Researcher: The target is the Tox-REase-5 domain-containing protein from Methylocystis heyeri.

Target sequence: MIEAKGPGYAWRLKAGKKFEEEMRDEVMKQANRHVGAAPSRDTEWFFAEPEAAEAVRQWFEADERFKRIKIFVVPPELW

Starting nanobody, numbered sequentially along the chain: QVQLVESGGGSAQPGGSLRLSCAVSGSTFDYVALGWFRQAPGKQRELVARIFRSPGYTNYADSVKGRFTISRDNGWNTVYLQSNSLKPEDSAVYYCNVLRTEKNGIVLRPYWGQGTQVTVSS

Modeller: All structures and outcomes here are model predictions, so experiments might show something different.

Researcher: Should I expect S54V, in the binder's CDR2, to leave binding intact or change it?

Modeller: Change it, for the worse, the predictions say. S54 only grazes the target's I2, D42 and E44, and with valine no reliable complex emerges. A branched, nonpolar group may sit poorly beside those two acids. The starting design remains the incumbent.

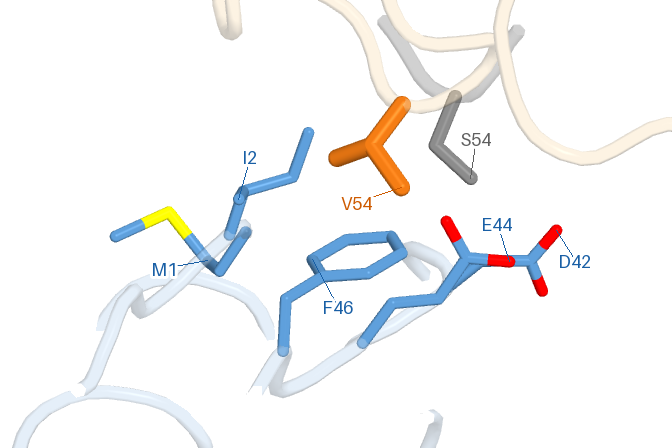
S54V laid onto the earlier pose near target M1, I2, D42, E44 and F46, with the old side chain gray, the new one orange and target residues blue. These views use one predicted model apiece and draw its polar contacts as dashes; the description keeps to bonds found in a majority of the models.

Researcher: Claim: A33L, in CDR1, makes a better binder than the incumbent. Agree or disagree?

Modeller: Agree, it is predicted to bind better. Alanine makes no lasting contact, whereas leucine reaches the target's F46, probably burying more of that aromatic ring. A33L is carried forward.

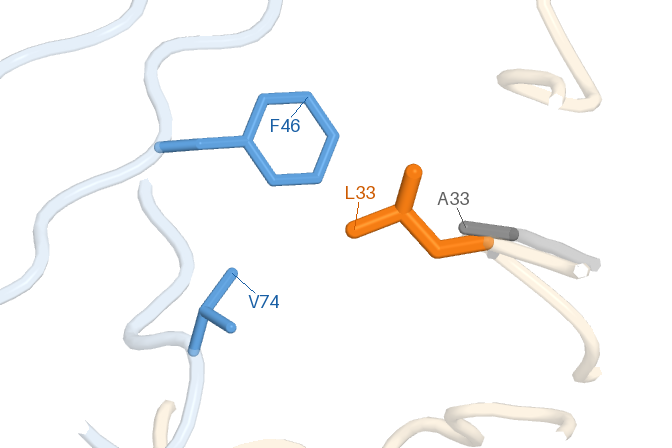
A33L with target F46 and V74.

Researcher: Could L108W, in CDR3, weaken the interaction?

Modeller: Yes, the predicted loss is large. L108 rests against the target's F46 and F72 while its backbone hydrogen-bonds with that of V73. With tryptophan, the binder cannot be placed convincingly. The shape of this spot may not accommodate the double ring.

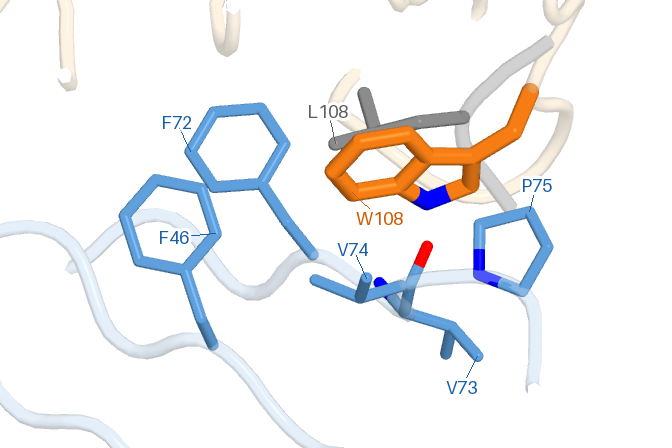
L108W with target F46, F72, V73, V74 and P75.

Researcher: Would V107I, next door, change binding?

Modeller: It should leave it intact. Valine and isoleucine both lie against the target's V73, and the extra carbon finds no new partner. The incumbent stays.

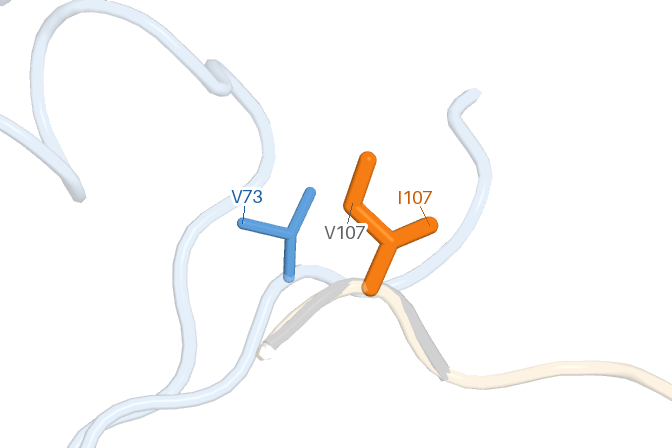
V107I with target V73.

Researcher: Suppose I claim that V32K, in CDR1, beats the incumbent.

Modeller: I agree; predicted binding improves. In the incumbent, V32 touches the target's F46 and F72. Lysine keeps both contacts and adds a salt bridge to E44. Its hydrocarbon stem can cover the rings while its charged tip meets the acid, which probably explains the gain. V32K joins A33L.

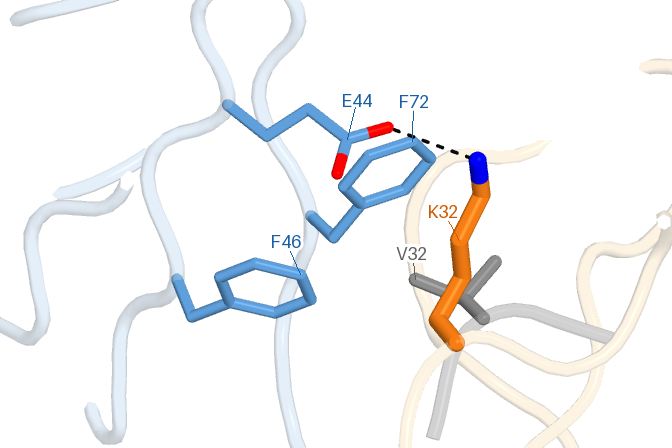
V32K with target E44, F46 and F72.

Researcher: Could L99M/L108W, both in CDR3, weaken binding?

Modeller: Yes, sharply, according to the model. L99 normally contacts the target's V74, and L108 its F46, F72 and V73, but this candidate has no dependable pose. L108W was similarly damaging alone, so we learn little about methionine at 99.

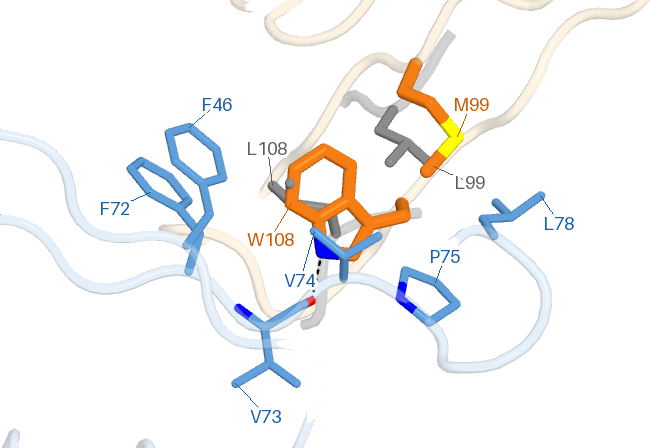
L99M/L108W with target F46, F72, V73, V74, P75 and L78.

Researcher: What should I expect from I106P/R109T, also in CDR3?

Modeller: Little change in predicted binding. I106 touches the target's I71 and V73; proline touches F72 and V73 and keeps the backbone hydrogen bond to V73. Proline has no amide hydrogen, so that bond presumably uses its carbonyl. Neither arginine nor threonine at 109 engages the target consistently. The pair is not kept.

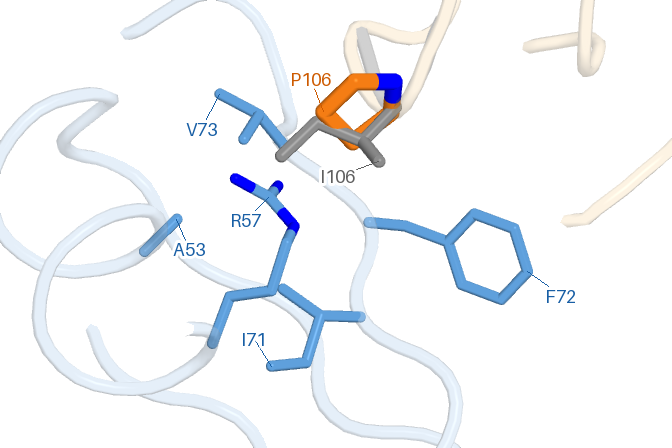
I106P with target A53, R57, I71, F72 and V73.

Researcher: Claim: F52S/N97D, in CDR2 and CDR3, makes a better binder.

Modeller: Disagree; it is predicted to bind far worse, with no trustworthy pose. F52 covers the target's I2 and F46, and N97 just brushes its L78. Serine gives up a broad nonpolar surface, and aspartate puts a charge near a leucine. Either could be responsible.

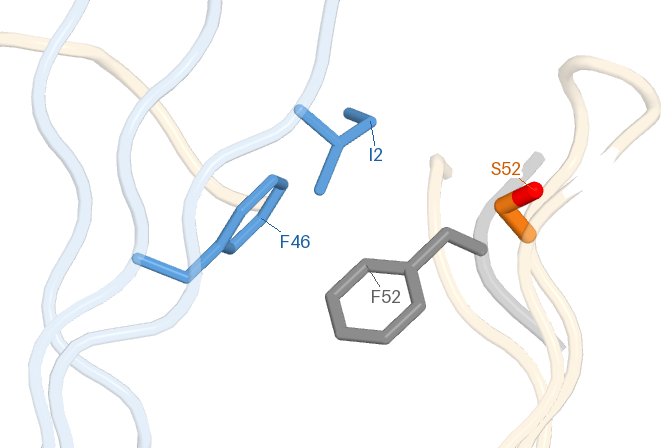
F52S laid onto the earlier pose, with target I2 and F46.

Researcher: Could P55T/T101D, in CDR2 and CDR3, weaken the interaction?

Modeller: Unlikely; it should strengthen it. P55 touches only the target's I2, while threonine reaches M1 as well. Position 101 contacts the target's F72 before and after. The binder's S54 also gains a hydrogen bond to target E44. Removing proline may let CDR2 settle closer, though neither replacement is isolated. Both enter the incumbent.

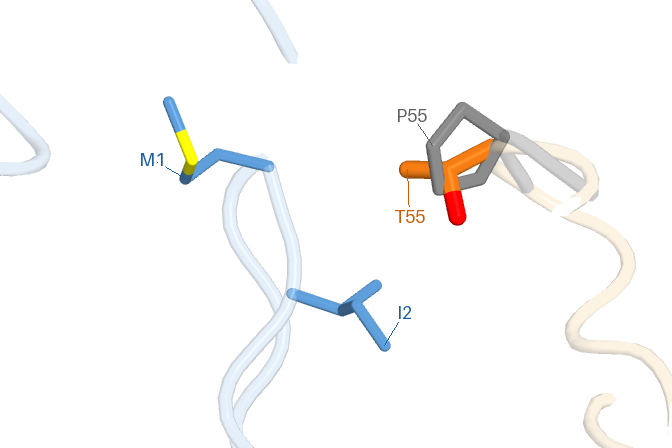
P55T with target M1 and I2.

Researcher: Does I106P/V107I leave binding intact or change it?

Modeller: Intact, as modelled. Proline loses the contact with target I71 but keeps the packing and backbone bond with V73, and I107 meets V73 just as valine does. Neither is adopted.

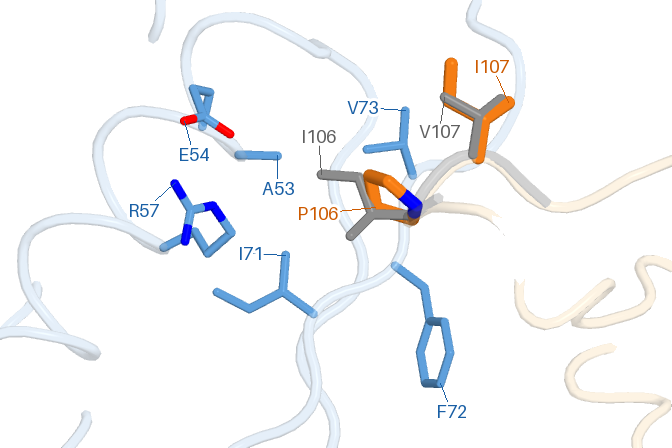
I106P/V107I with target A53, E54, R57, I71, F72 and V73.

Researcher: And the claim that I106P alone beats the incumbent?

Modeller: Disagree; the computed result is about equal. Again the target's V73 stays engaged while I71 drops away, suggesting that side-chain packing on I71 contributes little.

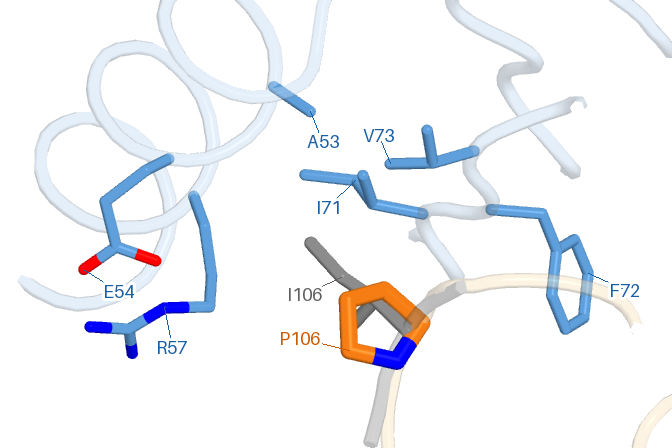
I106P with target A53, E54, R57, I71, F72 and V73.

Researcher: Might Y57G, in CDR2, weaken binding?

Modeller: Unlikely; it should stay similar. Tyrosine leans on the target's I2, and glycine makes no stable contact. The binder's F52 and T55 also cover I2, which may make the tyrosine dispensable. The incumbent keeps Y57.

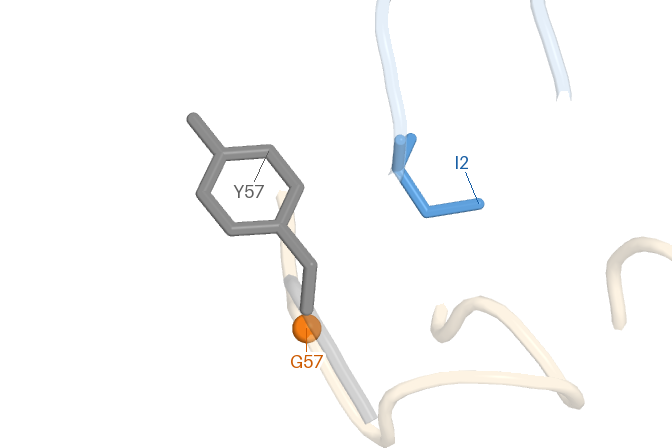
Y57G with target I2.

Researcher: Should I expect T55N to change anything?

Modeller: Predicted binding is about the same. Asparagine retains the target's I2 but loses M1, so the M1 contact alone probably does not explain the earlier gain from P55T/T101D. T55 stays.

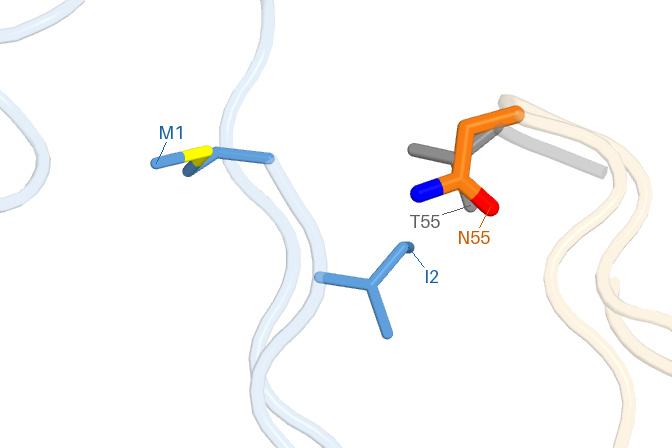
T55N with target M1 and I2.

Researcher: Claim: R50Y/D101G, in CDR2 and CDR3, improves on the incumbent.

Modeller: Disagree; predicted binding is much worse, and no credible complex forms. R50 hydrogen-bonds to the backbone of target L78, and D101 sits against F72. Tyrosine may be unable to reproduce arginine's bond, while glycine removes a side chain and could loosen CDR3. Their effects cannot be separated here.

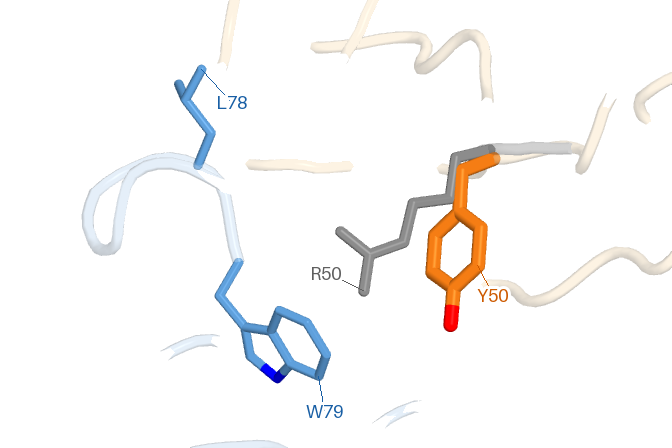
R50Y laid onto the earlier pose, with target L78 and W79.

Researcher: Could L108F weaken the interaction?

Modeller: Yes, it likely weakens it severely. Leucine's packing with target F46 and F72 and its backbone bond to V73 give way to an uncertain pose. As with tryptophan, a flat ring seems a poor substitute for leucine's branched shape, even among aromatic neighbours.

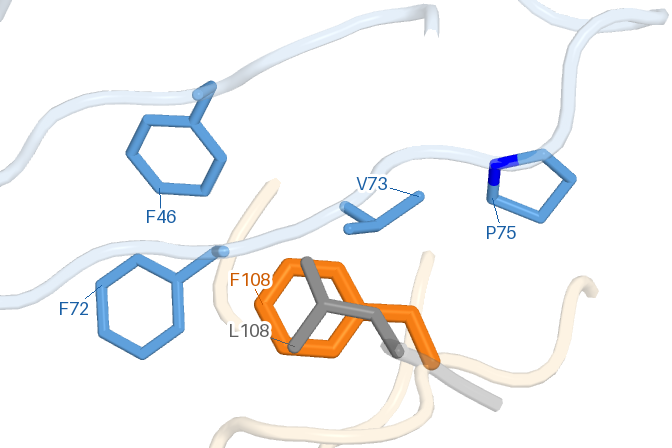
L108F with target F46, F72, V73 and P75.

Researcher: Would F52L leave binding intact?

Modeller: No, the prediction is worse. Leucine still touches the target's I2 and F46, but the binder's T55 loses both M1 and I2. The phenylalanine ring may therefore help position the rest of CDR2. F52 stays.

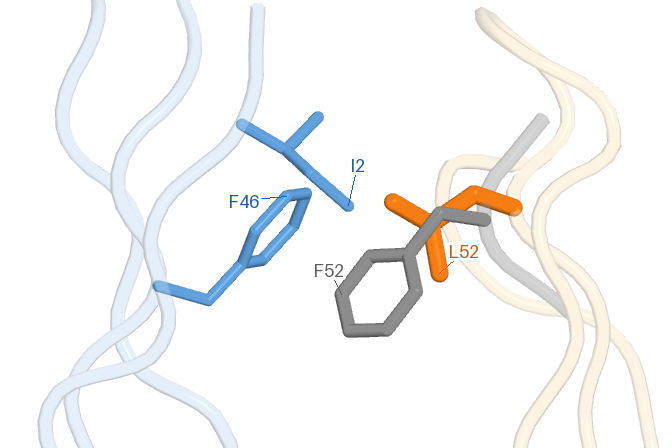
F52L with target I2 and F46.

Researcher: Agree or disagree: I106G makes a better binder?

Modeller: Disagree; it is modelled as about equal. Isoleucine's packing disappears, but glycine's backbone bonds to both I71 and V73 of the target, and the binder's N104 gains a hydrogen bond to target K70. These may offset the loss. Together with proline, this suggests that backbone pairing matters more here than the side chain. I106 is retained.

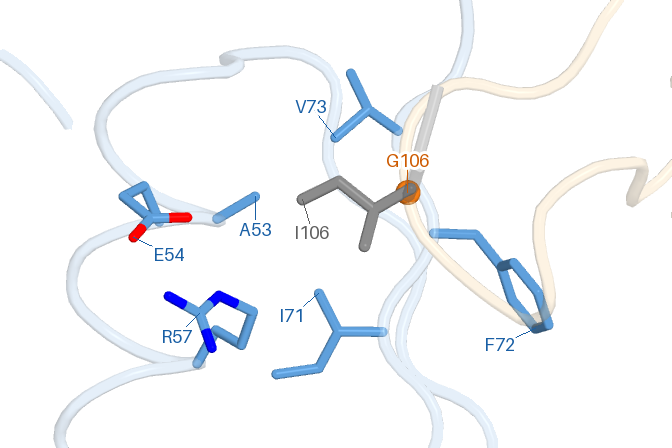
I106G with target A53, E54, R57, I71, F72 and V73.

Researcher: Could L33F/L99Y, in CDR1 and CDR3, weaken binding?

Modeller: Yes, a large drop is predicted. L33 meets the target's F46 and L99 its V74; with rings at both positions, the binder has no well-defined placement. Crowding is plausible, but I cannot assign it to either replacement.

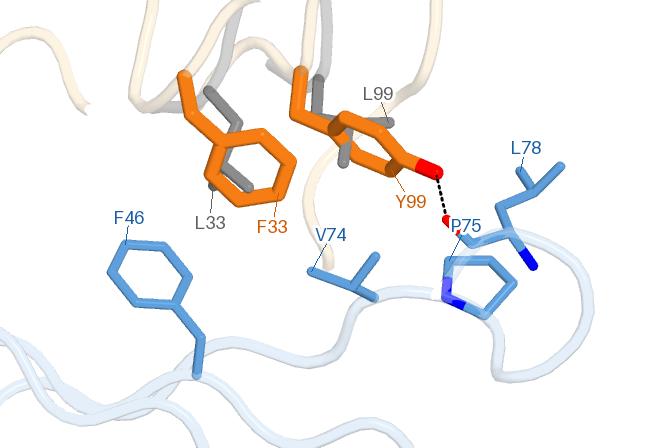
L33F/L99Y with target F46, V74, P75 and L78.

Researcher: Should I expect L108A to preserve binding or change it?

Modeller: Change it, much for the worse in the model, with no reliable pose. Alanine is probably too short to fill leucine's place against target F46 and F72, and the backbone bond to V73 may depend on that support. Since tryptophan and phenylalanine also fare badly, the position seems to need a close fit in both size and shape.

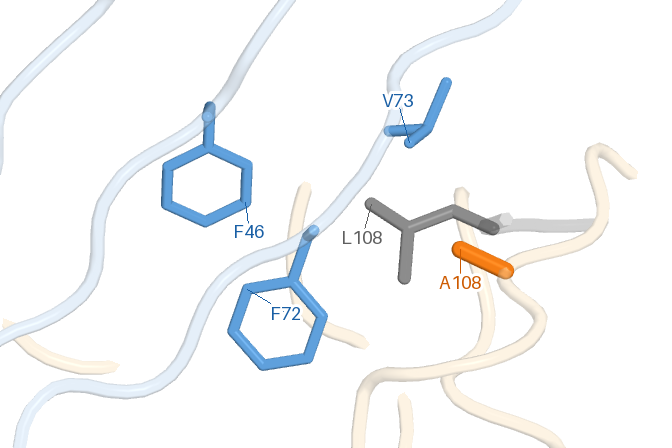
L108A with target F46, F72 and V73.

Researcher: Which design is best overall?

Modeller: The incumbent, V32K/A33L/P55T/T101D. It is predicted to bind far better than the start, with a confidently modelled interface.

Its sequence: QVQLVESGGGSAQPGGSLRLSCAVSGSTFDYKLLGWFRQAPGKQRELVARIFRSTGYTNYADSVKGRFTISRDNGWNTVYLQSNSLKPEDSAVYYCNVLRDEKNGIVLRPYWGQGTQVTVSS

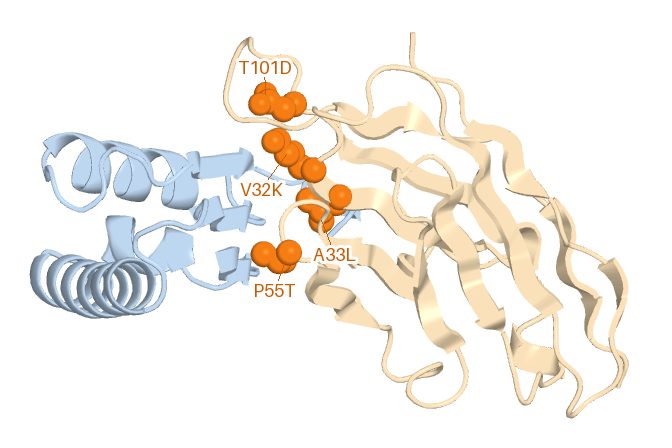
The final complex, target pale blue and binder pale orange, with side chains that differ from the start as orange spheres.

Researcher: What does this target want from a binder?

Modeller: The predictions favor close nonpolar cover of the target's F46 and F72, with leucine at binder positions 108 and 33 and phenylalanine at 52, which also reaches I2. Beside that patch, target E44 suits polar partners: lysine at 32 and serine at 54. CDR3 should keep its backbone bonds to target V73 through 106 and 108. The best design also carries T55 with D101, places L99 on target V74, and surrounds target L78 with F37, P110, W112 and a hydrogen bond from R50, though these are not isolated as causes of its gains.

Binder positions 55, 57, 106, 107 and 109 tolerate the alternatives examined. The predictions argue against rings or alanine at 108, valine at 54 and a smaller side chain at 52, and against the pairs F52S/N97D, R50Y/D101G and L33F/L99Y.